The target is a WXG100 family type VII secretion target.

Target sequence: MPQAIGDPDELERFAQSLRHFIDTLNESVNGLNHSFAALGDTWQDAKRARFEEEYAALLQQLRMFESSASDQIPYLLTLAARLRDYLQS

Starting binder sequence: NKSIVVRELISILRLTKNFEKEFIKFREEAEEEEEEEEEEEEAEEEAEEVYRILERLIFILLS

Co-folded model of the target and the binder:
Amino acid sequence: MPQAIGDPDELERFAQSLRHFIDTLNESVNGLNHSFAALGDTWQDAKRARFEEEYAALLQQLRMFESSASDQIPYLLTLAARLRDYLQS
Amino acid sequence: NKSIVVRELISILRLTKNFEKEFIKFREEAEEEEEEEEEEEEAEEEAEEVYRILERLIFILLS
Repeated sequence: MPQAIGDPDELERFAQSLRHFIDTLNESVNGLNHSFAALGDTWQDAKRARFEEEYAALLQQLRMFESSASDQIPYLLTLAARLRDYLQS
Repeated sequence: NKSIVVRELISILRLTKNFEKEFIKFREEAEEEEEEEEEEEEAEEEAEEVYRILERLIFILLS
């Protein structure tokens, strides 16, 4: 694959791929939250309590993972803009 | 229904694995710097924690 760092269009493409991942992850988590809420009507034992603890940990870790990916987007877009500006000078 | 939740957990697991592969591949194709290596190692550790939690959740539902 070609190097993306020297190509403003490739930097923007990767930033858009990161955005798509974040959006897809959020949609999947929303679906999971809905399905888990429905499960609560039919599942109320000690295993449910343990599941809830791990579920909260999952959501926290996914928020951190999303934040890490999201932080790269403005950096990539700024780099693409600077490189594009340099190439036009 | 537990089976729906299991399928959704597996879907999230696959999504995060695919993203990790793409992120690492992108960083490896860039010029290597010490800061980039540290960011890759930290991202791998974050993804690994997500994988462990997802696997525990699936185990609880299937047991």

All structures and effects on binding here are computed predictions, presumably reasonable guesses but never measured.

The starting minibinder is the incumbent, the best design so far. Its I12 rests on target S28 and L32, and its I53 on target A57, L58 and Q61. What do I12->N and I53->V do together?

Predicted affinity is far lower, and the binder cannot be placed reliably, so neither mutation is kept. Asparagine brings a polar amide to a hydrophobic contact and valine shortens another contact, so either could be responsible.

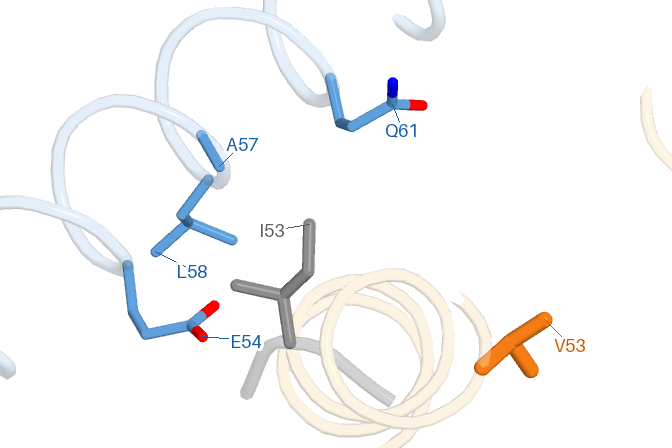
I53->V laid onto the incumbent's pose near target A57, L58 and Q61, with the old side chain gray, the new one orange and target residues blue. Dashes in these pictures mark polar contacts in a single prediction; only those that persist from model to model count as bonds in the text.

Binder N1 only grazes target L39, while binder I53, in the second helix, meets target A57, L58 and Q61. How does a design with N1->D and I53->P fare?

It scores below the incumbent and is dropped. Its pose is uncertain. Proline is the likelier cause, since it lacks the backbone hydrogen bond donor that a helix relies on.

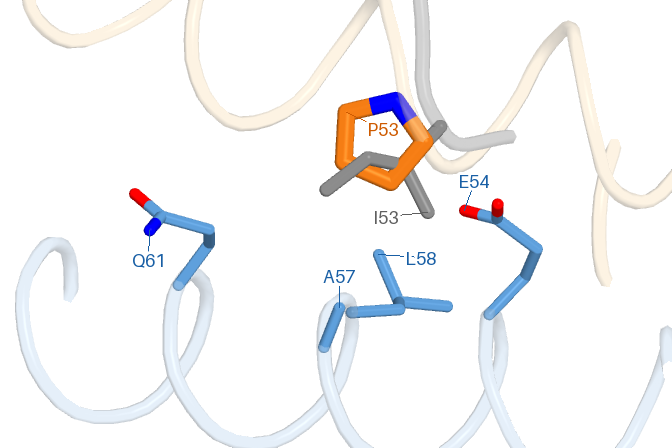
I53->P beside target E54, A57, L58 and Q61.

What follows from N1->I and E29->W, where binder N1 brushes target L39 and binder E29 lies against target M1?

Predicted affinity is lower, and the incumbent stays. No dependable pose emerges, and the sparse original contacts do not explain the loss.

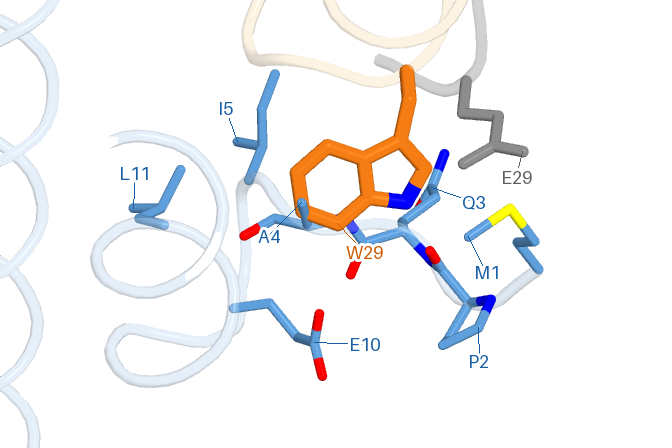
E29->W laid onto the incumbent's pose near target M1, Q3, A4 and I5.

Binder E8 touches target L32 and hydrogen bonds to S35, and binder F26 sits among target A4, L11, F14 and L76. What is the effect of E8->Q with F26->L?

The design scores about level with the incumbent, which stays. Q8 keeps both contacts and adds a hydrogen bond to the backbone of target G31, while L26 reaches only target F14. Elsewhere, binder R27 bonds to target Q72 and binder I12 leaves target L32. Gains and losses may cancel.

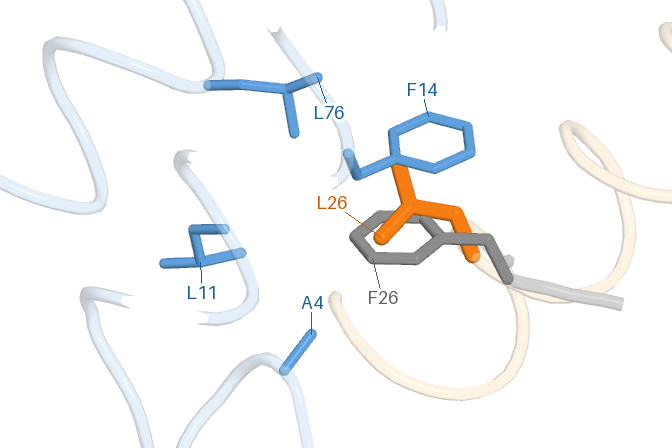
F26->L among target A4, L11, F14 and L76.

Binder R27, late in the first helix, makes slight contact with target Q72. What does R27->P do?

Predicted affinity is essentially unchanged, and the mutation is not adopted. P27 skims target M1, binder L15 loses target F21 and L25, and binder F26 loses target F14. Proline may be tolerable so near the helix end, though the contacts do not explain why these losses cost so little.

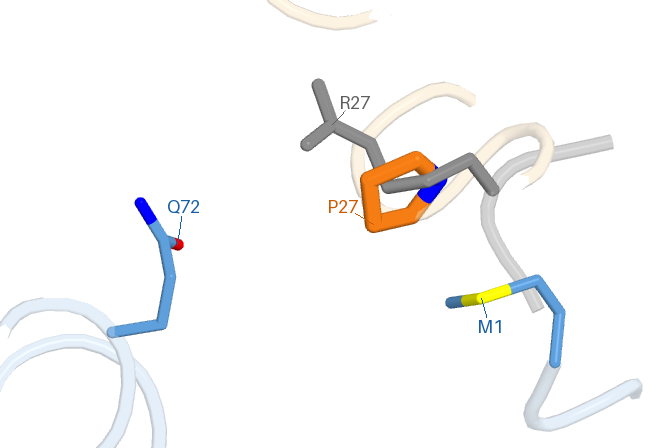
R27->P with target M1 and Q72.

Binder L57 nestles among target F51, E54, Y55 and L58, and binder E8 meets target L32 and S35. How does E8->Q with L57->F compare?

It scores far below the incumbent and is discarded, with no trustworthy pose. Since Q8 appears in an earlier design without evident harm, the likely problem is a rigid ring too bulky for the space leucine fills.

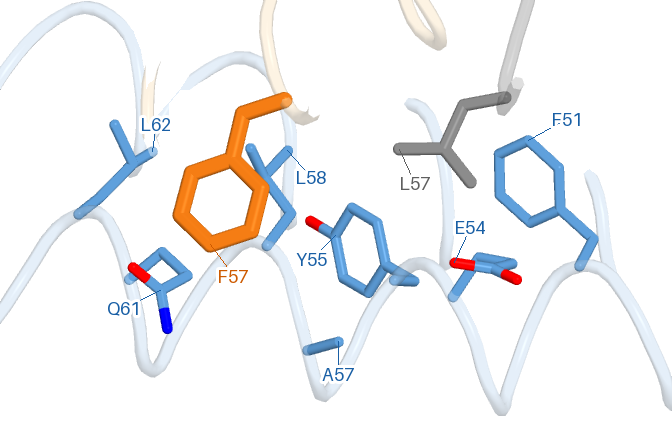
L57->F laid onto the incumbent's pose among target F51, E54, Y55 and L58.

What happens with V50->A and I53->V, given that binder V50 contacts target Q61 and L62, and binder I53 contacts target A57, L58 and Q61?

The modelled interface deteriorates, so both are left behind. A50 retains only target L62, and V53 only target L58. Binder E46 also trades its hydrogen bond to target S68 for contact with M64. The smaller side chains probably cover this stretch of target helix less well.

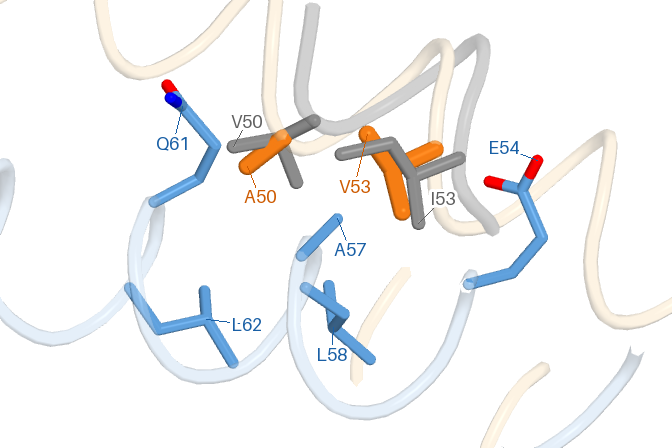
V50->A and I53->V facing target A57, L58, Q61 and L62.

Binder E8 engages target L32 and S35, and one turn along, binder I12 lies on target S28 and L32. Where do E8->R and I12->E leave the design?

Predicted affinity is much lower, and the incumbent stands. The model finds no convincing placement. Burying a charge against leucine is plausibly costly, and both designs with a polar residue 12 fare badly, although neither isolates that mutation.

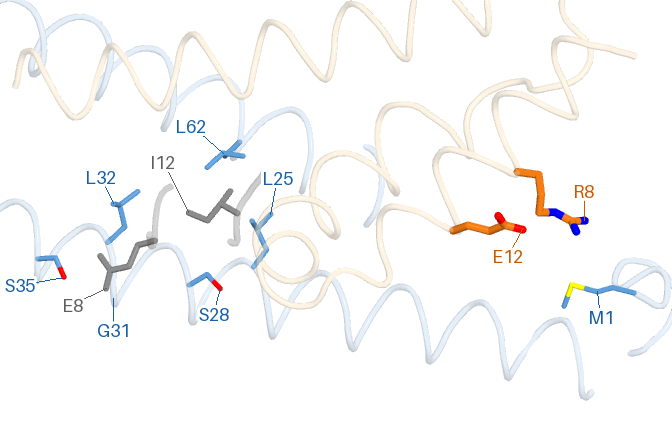
E8->R and I12->E laid onto the incumbent's pose near target S28, L32 and S35.

Binder F19 contacts target L18, F21 and F65, and binder I60 contacts target W43, R50 and F51. What comes of F19->Y with I60->M?

The result is roughly a tie, and the incumbent remains. Y19 keeps the same partners and adds target A69, while M60 holds target F51 but exchanges W43 and R50 for E54. Both mutations preserve the general character of the side chain, which may explain the tolerance.

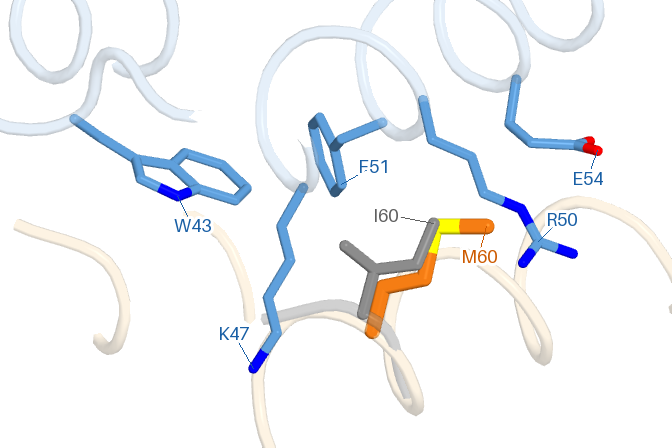
I60->M near target W43, R50, F51 and E54.

Binder E22 hardly reaches target F14, and binder R27 hardly reaches target Q72. How does a design carrying E22->I and R27->H score?

It scores above the incumbent and replaces it. I22 now presses against target F14, while H27 has no consistent partner. A hydrophobic side chain should suit that aromatic ring better than a carboxylate does, but the two mutations are not tested separately.

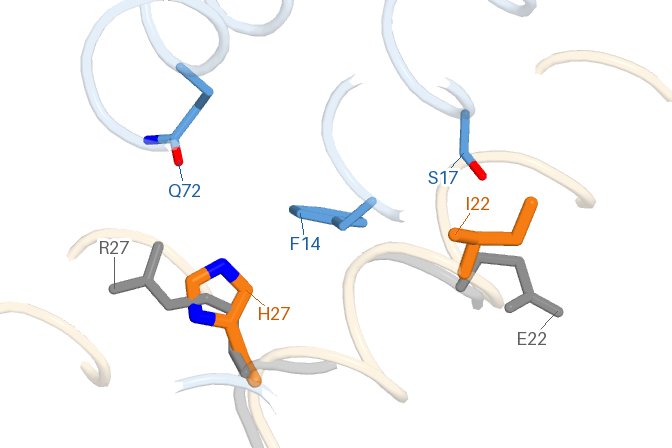
E22->I and R27->H with target F14, S17 and Q72.

Binder E46 leans on target F65 and hydrogen bonds to S68, and binder V50 touches target Q61 and L62. What do E46->Q and V50->N bring?

The modelled interface deteriorates sharply, and neither is kept. Without a reliable pose the cause is uncertain. A polar asparagine against target L62 is a reasonable suspect, though losing the charge of E46 may also matter.

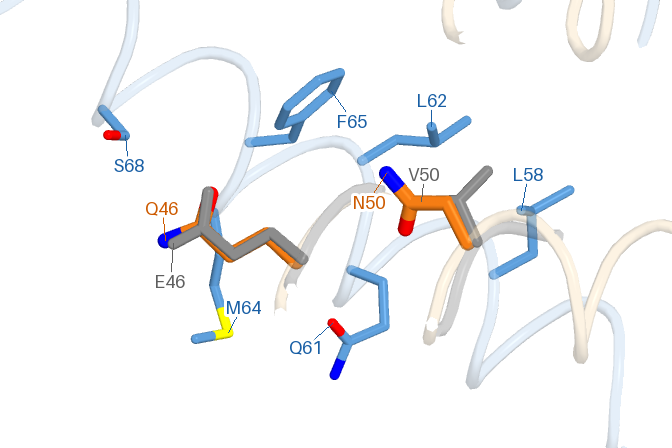
E46->Q and V50->N near target Q61, L62, F65 and S68.

What about E29->D with A43->V, where binder E29 now lightly touches target Q3 and A4, and binder A43 just reaches target F65?

Predicted affinity is higher, and both mutations pass into the new incumbent. D29 remains marginal, whereas V43 settles onto target F65. Binder H27, A47 and I60 also gain contacts with target F14, F65 and K47, respectively. Fuller hydrophobic cover of F65 is a plausible reason, but neither mutation can take sole credit.

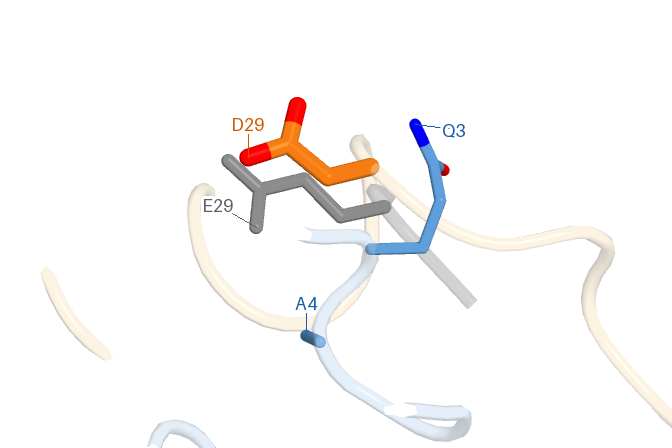
E29->D beside target Q3 and A4.

Binder L57 is still surrounded by target F51, E54, Y55 and L58. How does L57->Q alone turn out?

The design falls far below the incumbent and is set aside. It has no credible pose. Glutamine is close to leucine in size, so the likely penalty comes from burying a polar amide in a largely hydrophobic pocket.

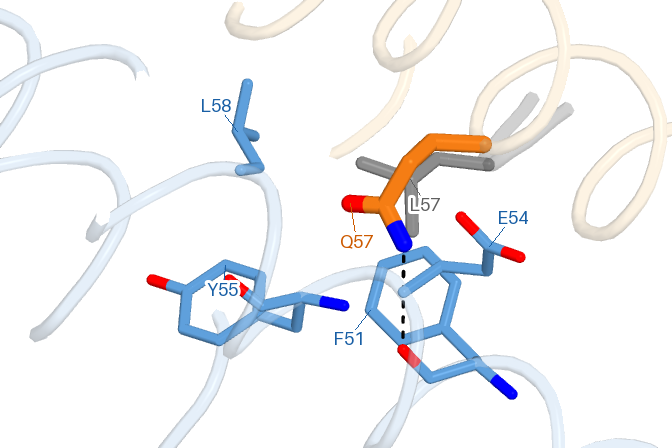
L57->Q among target F51, E54, Y55 and L58.

Binder T16, in the first helix, touches target F65. What does T16->M change?

The modelled interface improves, making this design the incumbent. M16 spans target L25 and F65. Binder I12 gains target V29 and L32 while losing L62, and binder L15 gives up target F21 and L25. This single mutation earns the credit, probably because a long, flexible, nonpolar side chain fills the space better than threonine.

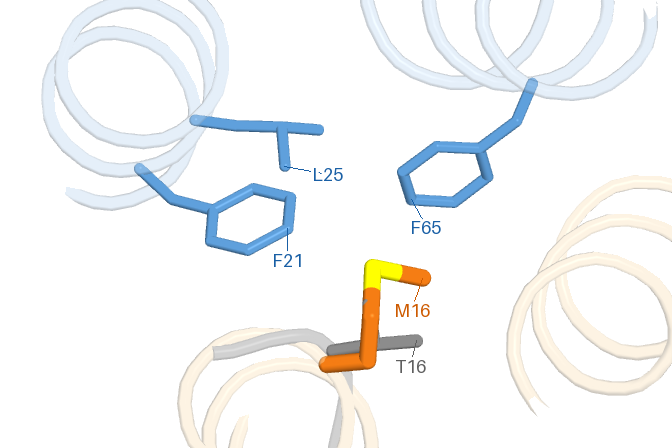
T16->M with target F21, L25 and F65.

Binder F26 now contacts target A4, I5, F14 and L76, and binder L57 contacts target F51, E54, Y55 and L58. What results from F26->L with L57->M?

Predicted affinity stays about the same, so the incumbent holds. L26 keeps only target F14 and L76, while M57 retains all of leucine's partners. Methionine is nonpolar and pliable, which may be why it fits where glutamine and phenylalanine apparently do not.

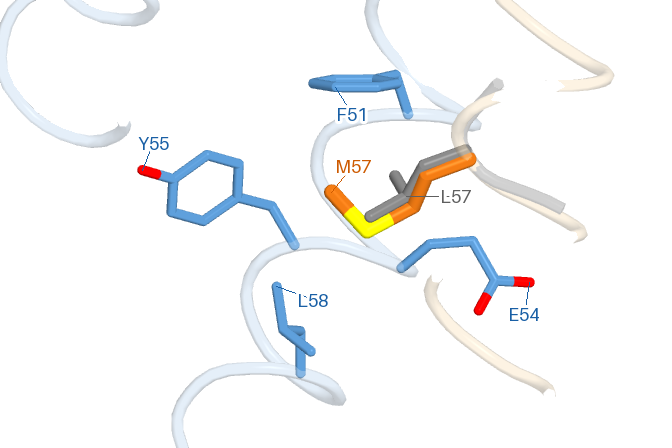
L57->M among target F51, E54, Y55 and L58.

How do E8->Q and F26->L behave in the present incumbent, whose E8 meets target L32 and S35 and whose F26 meets target A4, I5, F14 and L76?

The design scores on a par with it and is not taken up. Q8 again adds a hydrogen bond to the backbone of target G31, and L26 loses only target A4. The added bond may be worth little because it competes with water.

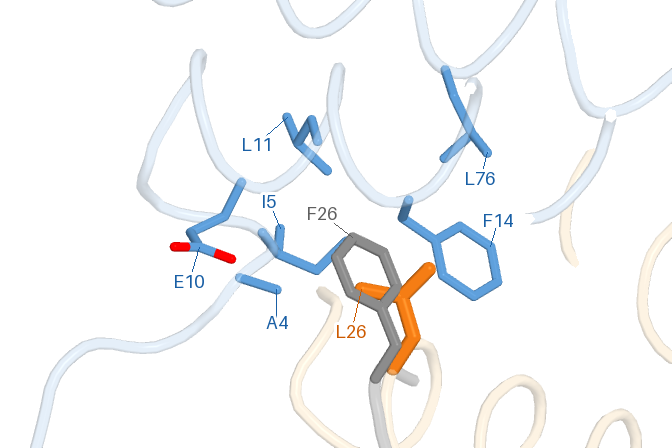
F26->L near target A4, I5, F14 and L76.

With binder E8 on target L32 and S35, and binder L57 among target F51, E54, Y55 and L58, what does pairing E8->Q with L57->M do?

There is no appreciable change in predicted affinity, and neither is carried forward. Both residues keep their partners, and Q8 once more bonds to the backbone of target G31. Every pairing of Q8, L26 and M57 comes out level, suggesting that each is close to neutral.

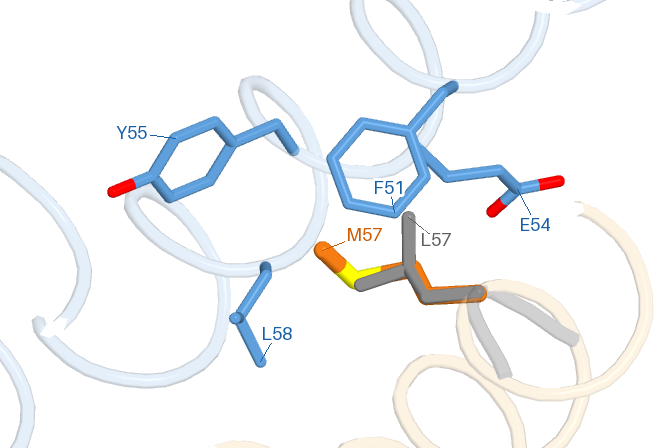
L57->M beside target F51, E54, Y55 and L58.

The best design overall carries T16->M, E22->I, R27->H, E29->D and A43->V. Its predicted affinity is far higher than that of the start, and its interface is modelled with confidence.

Final binder sequence: NKSIVVRELISILRLMKNFEKIFIKFHEDAEEEEEEEEEEEEVEEEAEEVYRILERLIFILLS

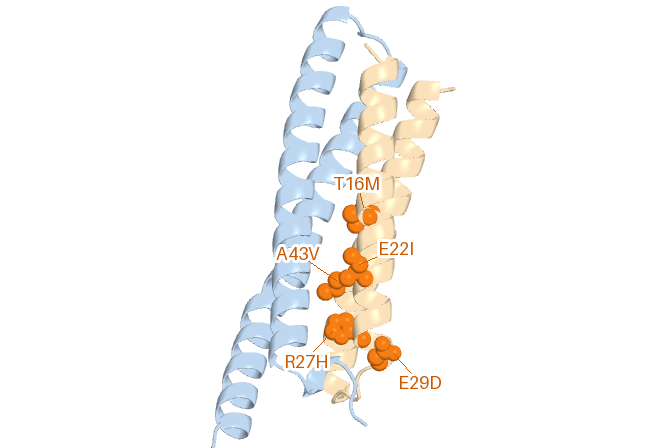
The whole final complex, with the target pale blue, the binder pale orange and the side chains that differ from the start as orange spheres.

The predictions favor a binder whose two helices lay a continuous hydrophobic face along the target. On the first helix, that means I12 against target V29 and L32, M16 across target L25 and F65, an aromatic residue 19 by target L18 and F21, and nonpolar residues 22 and 26 around target F14. On the second, it means V43 on target F65, V50 and I53 along target L58, Q61 and L62, and leucine or methionine at 57 beside target F51 and Y55. Polar contacts flank this face, with binder E8 and E46 hydrogen bonding to target S35 and S68, and binder R56 forming a salt bridge with target E54.

The clearest thing to avoid is a polar residue at binder position 57. Paired mutations also argue against an aromatic ring there, polar residues at 12 or 50, proline at 53, and shrinking 50 and 53 together.